Designing a nanobody against citrate lyase subunit gamma

This site on citrate lyase subunit gamma poses a mixed chemical problem. Nonpolar side chains lie among glutamates and arginines, beside a loop with exposed backbone, and a binder that covers them must make up for the water it strips from polar groups. All structures and outcomes here are computed, and none is measured.

Target sequence: MIEAGTHEKGDVFVSIEEGKREVIVKSKLERLYGDAIRETVEEVTRGIEAKIVVEDLGALDWVLRARLEAAIRKYGGEKI

Starting nanobody: EVQLVESGGGLVQAGGSLRLSCVASGIIIDGYPLAWYRQPPGNERDWVATIIAKKIRYADSVKGRFTVSRDNAKNTLYLQMNSLEPEDTATYYCWDLWNRIWGQGTLVTVSS

The predicted pose of the binder on its target:
Amino acid sequence: MIEAGTHEKGDVFVSIEEGKREVIVKSKLERLYGDAIRETVEEVTRGIEAKIVVEDLGALDWVLRARLEAAIRKYGGEKI
Amino acid sequence: EVQLVESGGGLVQAGGSLRLSCVASGIIIDGYPLAWYRQPPGNERDWVATIIAKKIRYADSVKGRFTVSRDNAKNTLYLQMNSLEPEDTATYYCWDLWNRIWGQGTLVTVSS
């Protein structure tokens, strides 16, 4: 399992696990921003055919994108 | 400024082989996350394979028949397709995961 980010307020936690593609987005702001967060995750992770879990605790869009990119790089074998 | 140009498609009989090329400009492909997709006639684009650094993943339908490789000197990604079946008929696209850019595609037709 590959992980990026934290469960801290204003951050997002991203995990990538080998398996059939499945994108799971959990956000405390689901009602207001859930569709936008999900769209960003789908866009940034296109081509990553794995199980992707995103746990958002109020991250700004640029934080979300940064954590997704970090997770993808680690998934490809990059060290922290 | 970033461009991906696919080539190598054509007509081939079932059981045959083809090698597709994706020549990149505006990026350096060494380690760069790239993918192959294909779009069968009248259908949506389907994922074929992804390469990120040295990690390569294949769709179940092509495992053991298709191989992805890079030639860093030529800035080119390859898709070697063996044991082709009529169901492999599609336009094949190269995908840049970071810039989210498609190539123009190259048509592969596999006849029975």

Numbering is sequential along each chain, not by antibody convention, and residues are the binder's unless marked as the target's. Initially, the CDR2 loop reaches target Glu18, Tyr75 and Gly76, while CDR3 meets target Glu43, Glu69, Ile72 and Arg73. Both join framework residues along the target's Arg46 to Glu49 loop. Each variant is built on the current lead, the best design so far, and compared with it.

1. Q: Suppose p.Ala53Gly/p.Arg57Lys is present. Is the nanobody predicted to be a poorer binder? A: No, a better one, which becomes the current lead. In CDR2, Gly53 only grazes target Gly76, as alanine does. Lys57 keeps arginine's salt bridge to target Glu18 and hydrogen bond to the target's Glu49 backbone, but drops the bond to target Tyr75. These contacts do not explain the gain.

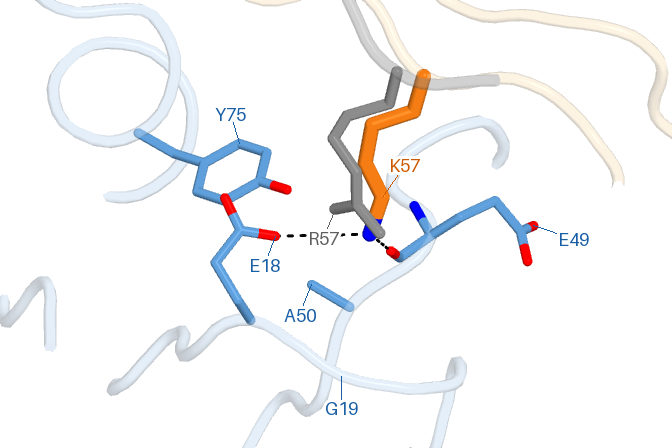
p.Arg57Lys near target Glu18, Glu49 and Tyr75, with the old side chain gray, the new one orange and target residues blue. Dashes in these pictures mark polar contacts in a single prediction; a bond that most other predictions lack is treated as absent in the text.

2. Q: Would ordering p.Ile52Trp/p.Gly53Tyr give me a better binder? A: No, a roughly equivalent one is predicted, so the current lead stays. In CDR2, Trp52 covers target Ile48, Tyr75 and Gly76, like isoleucine. Tyr53 adds a backbone hydrogen bond to target Gly76 and lies along target Gly77 to Lys79, while Leu97 leaves target Ile48. A wider footprint brings no clear benefit.

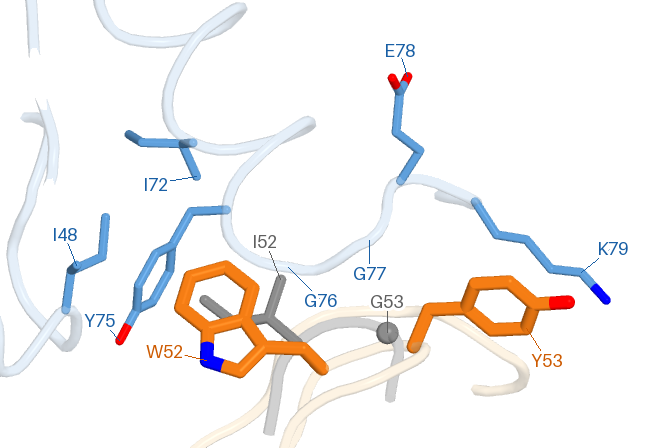
p.Ile52Trp/p.Gly53Tyr beside target Ile48 and Tyr75 to Lys79.

3. Q: I need to match the current lead at least. Does p.Lys55Glu/p.Leu97Glu clear that bar? A: No, it is predicted to fall far short. No reliable complex emerges. Lys55 in CDR2 normally pairs with target Glu18, and Leu97 in CDR3 rests on target Gly47 and Ile48, so the glutamates may bring repulsion and a buried charge.

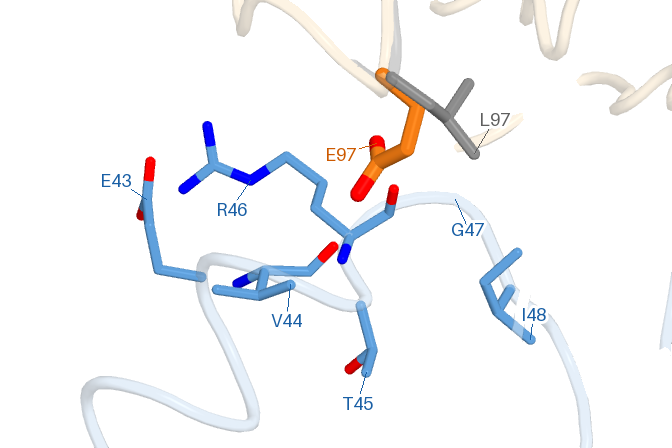
p.Leu97Glu laid onto the earlier pose, near target Gly47 and Ile48.

4. Q: Does p.Gly53Trp/p.Arg100Lys make the binder weaker? A: Yes, predicted binding is weaker. Trp53 gains packing against target Gly76 and Glu78, but Ile52 leaves target Tyr75. In CDR3, Lys100 trades arginine's salt bridge with target Glu43 for hydrogen bonds to the backbone of target Glu43 and Val44. Either substitution could be responsible.

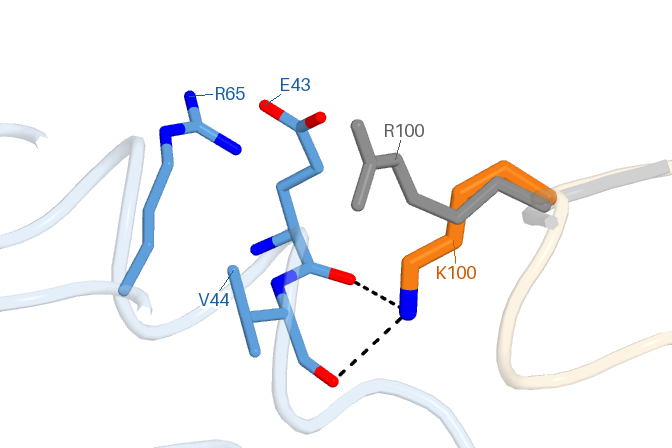
p.Arg100Lys with target Glu43, Val44 and Arg65.

5. Q: May I ask whether p.Thr50Asn/p.Trp98Phe is expected to keep, gain or lose binding? A: It is expected to lose some. Asn50 in CDR2 keeps threonine's bond to the target's Gly47 backbone, and Phe98 in CDR3 keeps tryptophan's packing against target Glu69, Ile72 and Arg73. However, Tyr37 and Trp95 lose their hydrogen bonds to the target loop's backbone, suggesting an indirect cost.

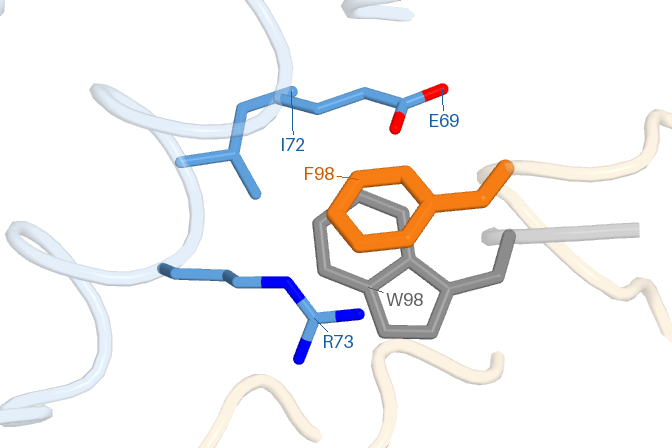
p.Trp98Phe facing target Glu69, Ile72 and Arg73.

6. Q: After p.Ile52Leu/p.Trp98Phe, does the nanobody bind more or less avidly? A: Less avidly, by prediction. Leu52 retains target Tyr75 and Gly76 but misses target Ile48. Phe98 keeps tryptophan's partners, yet Trp95 again loses its bond to the target's Arg46 backbone. The repetition casts suspicion on Phe98 without isolating it.

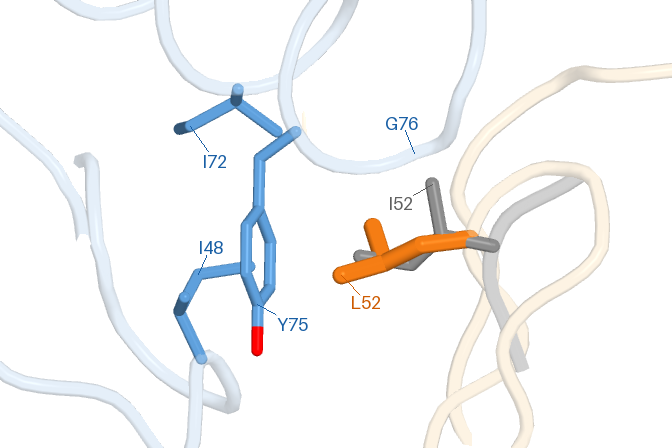
p.Ile52Leu among target Ile48, Tyr75 and Gly76.

7. Q: Suppose the nanobody carries p.Ile52Asn/p.Trp98Asp. Is it a poorer binder? A: Yes, far poorer in the prediction. Its placement is uncertain. Small polar groups replace the side chains covering target Ile48 and Ile72, which probably sacrifices nonpolar packing, and Asp98 may also repel target Glu69.

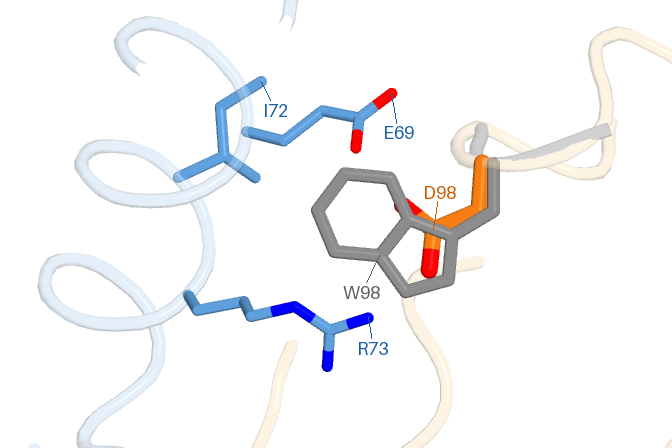
p.Trp98Asp laid onto the earlier pose, near target Glu69, Ile72 and Arg73.

8. Q: Would ordering p.Ile52Tyr/p.Arg100Tyr improve on what I have? A: No, a far worse binder is predicted. There is no dependable structure to inspect. Since variant 2 tolerates an aromatic residue at position 52, losing Arg100's charge pairing with target Glu43 seems the likelier cause.

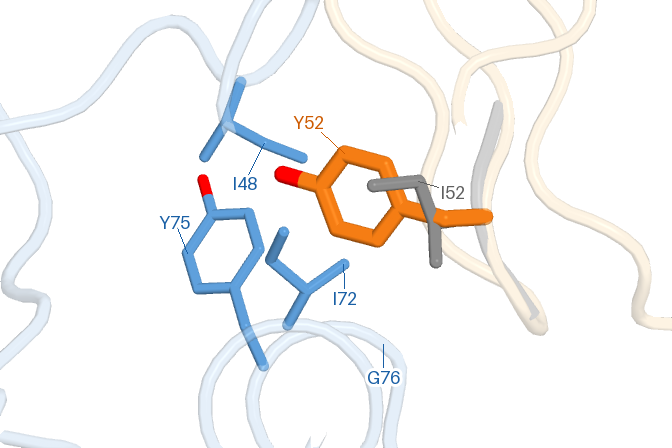
p.Ile52Tyr overlaid on the earlier pose, with target Ile48 and Tyr75.

9. Q: I need a binder as good as the current lead. Does p.Ile52Arg/p.Leu97Ile qualify? A: No, its predicted binding falls far short. The new contacts cannot be assigned. Ile97 preserves leucine's nonpolar character, whereas Arg52 puts a charge where isoleucine meets target Ile48 and Tyr75, making it the stronger suspect.

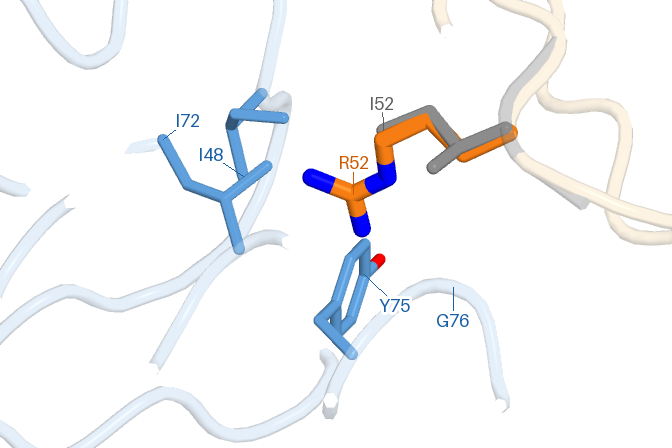
p.Ile52Arg laid onto the earlier pose, near target Ile48 and Tyr75.

10. Q: Does p.Leu97Arg/p.Arg100Lys weaken binding? A: Yes, greatly, according to the prediction. The nanobody finds no convincing position. Arg97 brings charge to leucine's place against target Gly47 and Ile48, and Lys100 may again forfeit the salt bridge to target Glu43.

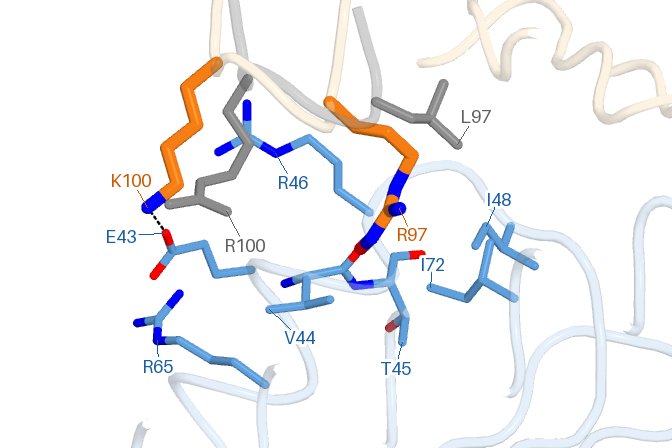
p.Leu97Arg/p.Arg100Lys with target Glu43, Ile48 and Arg65.

11. Q: Could you tell me whether p.Gly31Asn/p.Leu97Phe should keep, gain or lose binding? A: A loss is predicted. Position 31 in CDR1 makes no lasting contact either way. Phe97 adds target Arg46 to leucine's partners, but Lys57 and Trp95 lose their bonds to the target backbone. The bulky ring may shift the nanobody along the loop.

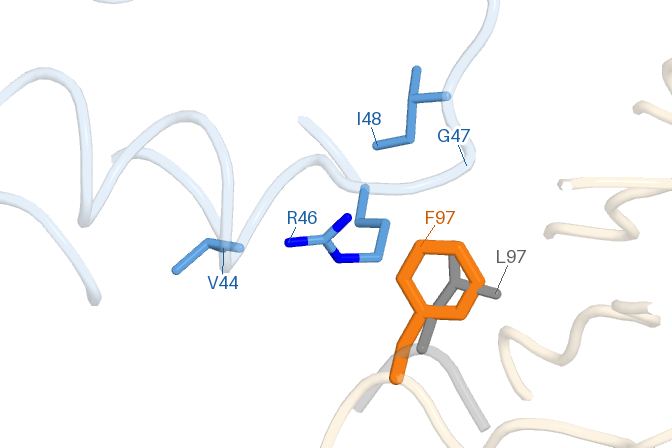
p.Leu97Phe beside target Arg46, Gly47 and Ile48.

12. Q: After p.Lys55Met/p.Trp95Asp, is binding more or less avid? A: Much less avid, as modelled. No trustworthy arrangement appears. Methionine cannot reproduce Lys55's salt bridge to target Glu18, and aspartate lacks the ring with which Trp95 in CDR3 covers target Arg46. Their separate costs are unknown.

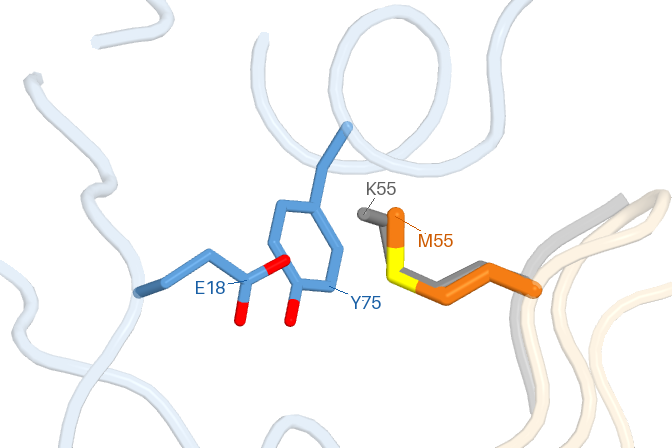
p.Lys55Met overlaid on the earlier pose, with target Glu18 and Tyr75.

13. Q: Suppose p.Leu97Lys/p.Trp98Lys is introduced. Does the binder become poorer? A: Yes, it is predicted to be far poorer. The complex is too uncertain to interpret. Lysines replace the hydrophobic cover over target Ile48 and Ile72, and Lys98 may also repel target Arg73.

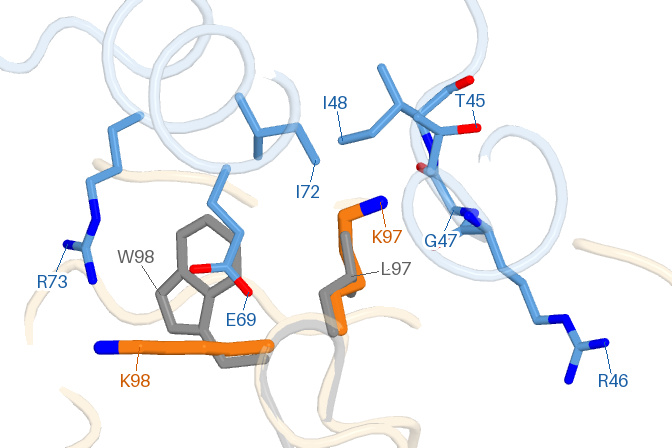
p.Leu97Lys/p.Trp98Lys laid onto the earlier pose, near target Ile48, Ile72 and Arg73.

14. Q: Would ordering p.Gly53Ser/p.Leu97Gln get me a better binder? A: No, a much worse one is expected. It cannot be placed reliably. Gly53 scarcely meets the target, so suspicion falls on Gln97, whose amide would be costly to bury where leucine contacts target Gly47 and Ile48.

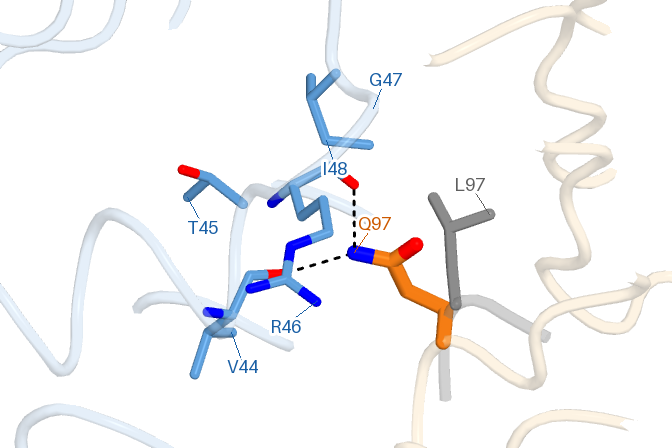
p.Leu97Gln alongside target Val44 to Ile48.

15. Q: I need at least the current lead's binding. Does p.Lys57Arg/p.Leu97Phe clear that bar? A: No, the prediction puts it far below. Arg57 keeps the salt bridge to target Glu18 but bonds to target Tyr75 instead of the target's Glu49 backbone. Phe97 exchanges target Gly47 for target Arg46, and Trp95 loses its backbone bond. Together with variants 1 and 11, this suggests that lysine suits position 57 and phenylalanine fits position 97 poorly.

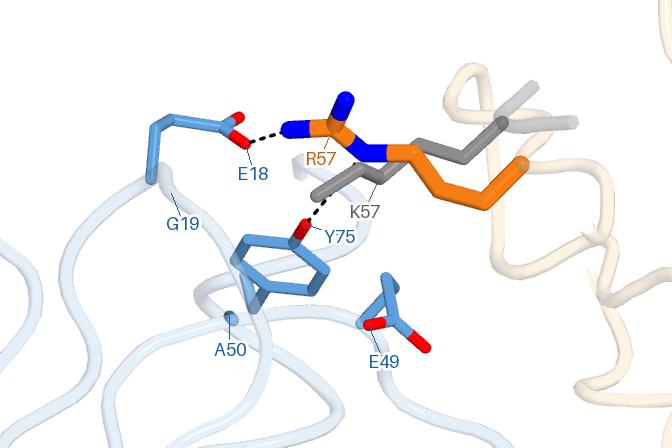
p.Lys57Arg near target Glu18, Glu49 and Tyr75.

16. Q: Does p.Thr50His/p.Lys54Thr make the binder weaker? A: No, it is predicted to be stronger and becomes the current lead. Where threonine bonds to the target's Gly47 backbone, His50 bonds to the target's Glu49 backbone and nestles against target Ile48, Glu49 and Tyr75. Framework Trp47 now bonds to target Gly47. In CDR2, Thr54 keeps lysine's backbone pairing with target Gly76 and adds further hydrogen bonding there. Either substitution may help, since both supply polar partners for exposed backbone.

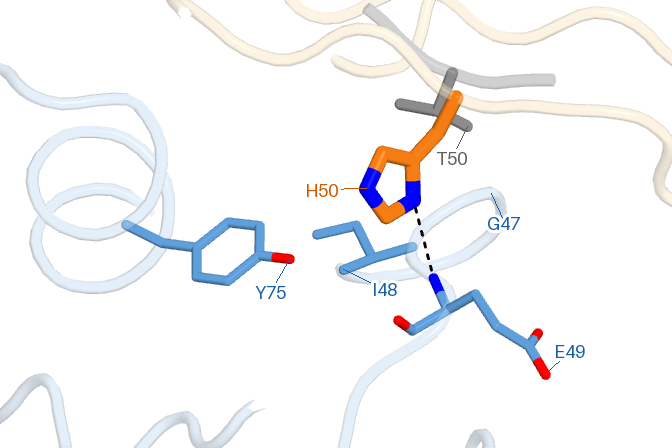
p.Thr50His with target Gly47, Ile48, Glu49 and Tyr75.

17. Q: I would be glad to know whether p.Leu97Ile/p.Trp98Leu is expected to keep, gain or lose binding. A: It is expected to gain, and becomes the current lead. Ile97 keeps target Gly47 and Ile48. Leu98 retains target Ile72 and Arg73 but leaves target Glu69, and Pro33 in CDR1 now reaches target Ile72. Closer nonpolar packing may outweigh the loss of Lys55's salt bridge and of some backbone bonding by Thr54 and Lys57.

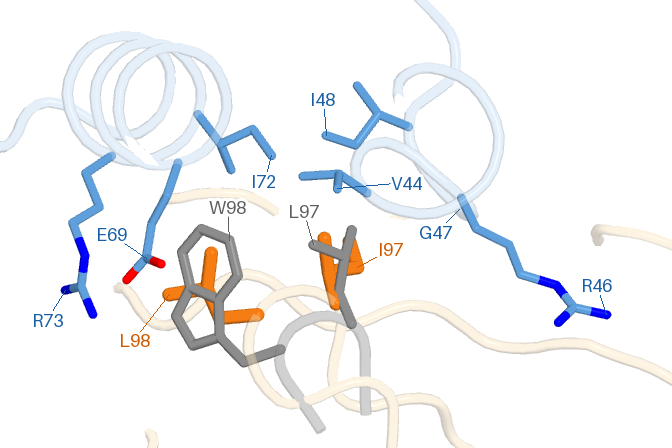
p.Leu97Ile/p.Trp98Leu facing target Gly47, Ile48, Ile72 and Arg73.

18. Q: After p.Ile52Gly/p.Leu98Pro, does the nanobody bind more or less avidly? A: Far less avidly, the prediction suggests. No credible complex results. Glycine removes the side chain touching target Ile48 and Tyr75, while proline may distort CDR3 where leucine meets target Ile72 and Arg73.

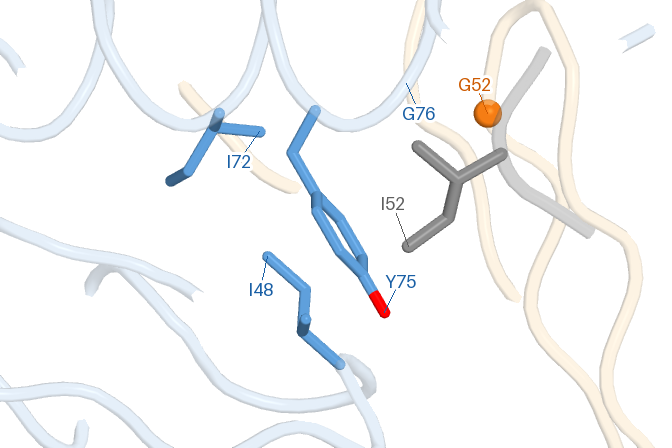
p.Ile52Gly overlaid on the earlier pose, with target Ile48 and Tyr75.

19. Q: Suppose p.Ile97Leu/p.Leu98Arg is present. Is this a poorer binder? A: Yes, a far poorer one is predicted. Leu97 keeps isoleucine's partners, but Arg98 loses leucine's packing and sits near the like charge of target Arg73, while Pro33 leaves target Ile72. Because earlier leads carry Leu97, Arg98 is the probable cause. Restored salt bridges from Lys55 and Lys57 to target Glu18 do not compensate.

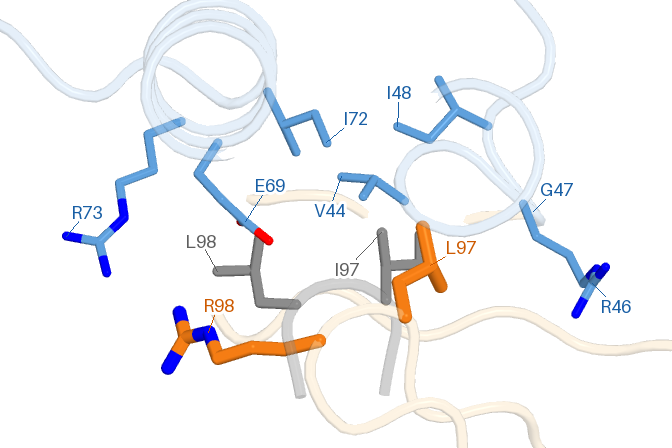
p.Ile97Leu/p.Leu98Arg near target Ile48, Ile72 and Arg73.

The best design overall is variant 17, which carries p.Thr50His/p.Ala53Gly/p.Lys54Thr/p.Arg57Lys/p.Leu97Ile/p.Trp98Leu. Its interface is confidently modelled, and its predicted binding is far better than the starting nanobody's.

Final sequence: EVQLVESGGGLVQAGGSLRLSCVASGIIIDGYPLAWYRQPPGNERDWVAHIIGTKIKYADSVKGRFTVSRDNAKNTLYLQMNSLEPEDTATYYCWDILNRIWGQGTLVTVSS

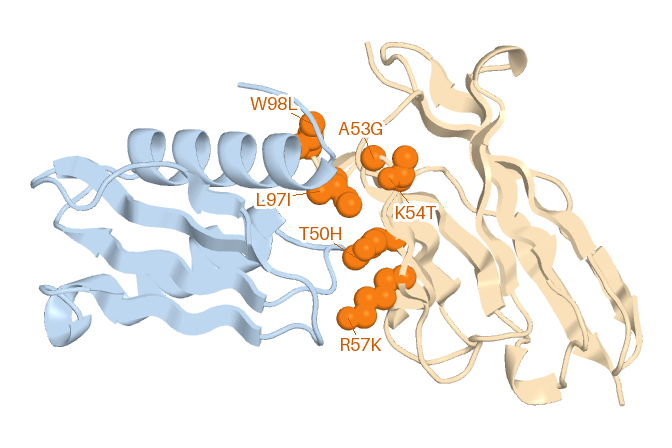
The whole final complex, with the target pale blue, the binder pale orange and side chains that differ from the start as orange spheres.

What does this target want? Substitutions come in pairs here, so preferences at single positions are inferences. The predictions favor hydrophobic side chains at binder positions 52, 97 and 98, covering target Ile48, Ile72 and Tyr75. Ile52, Ile97 and Leu98 make the best combination seen, although tryptophan is workable at 52 or 98.

Around that core, the predictions favor hydrogen bond donors for the target's backbone: Tyr37, Trp47, His50 and Trp95 along the loop, and Thr54 at target Gly76. They also favor Arg100 opposite target Glu43 and lysines at 55 and 57, though salt bridges to target Glu18 appear dispensable. They disfavor charged or strongly polar residues in the core, phenylalanine at 97 or 98, and glycine at 52 combined with proline at 98. Extra bulk at position 53 adds contacts, but neither variant carrying it improves predicted binding.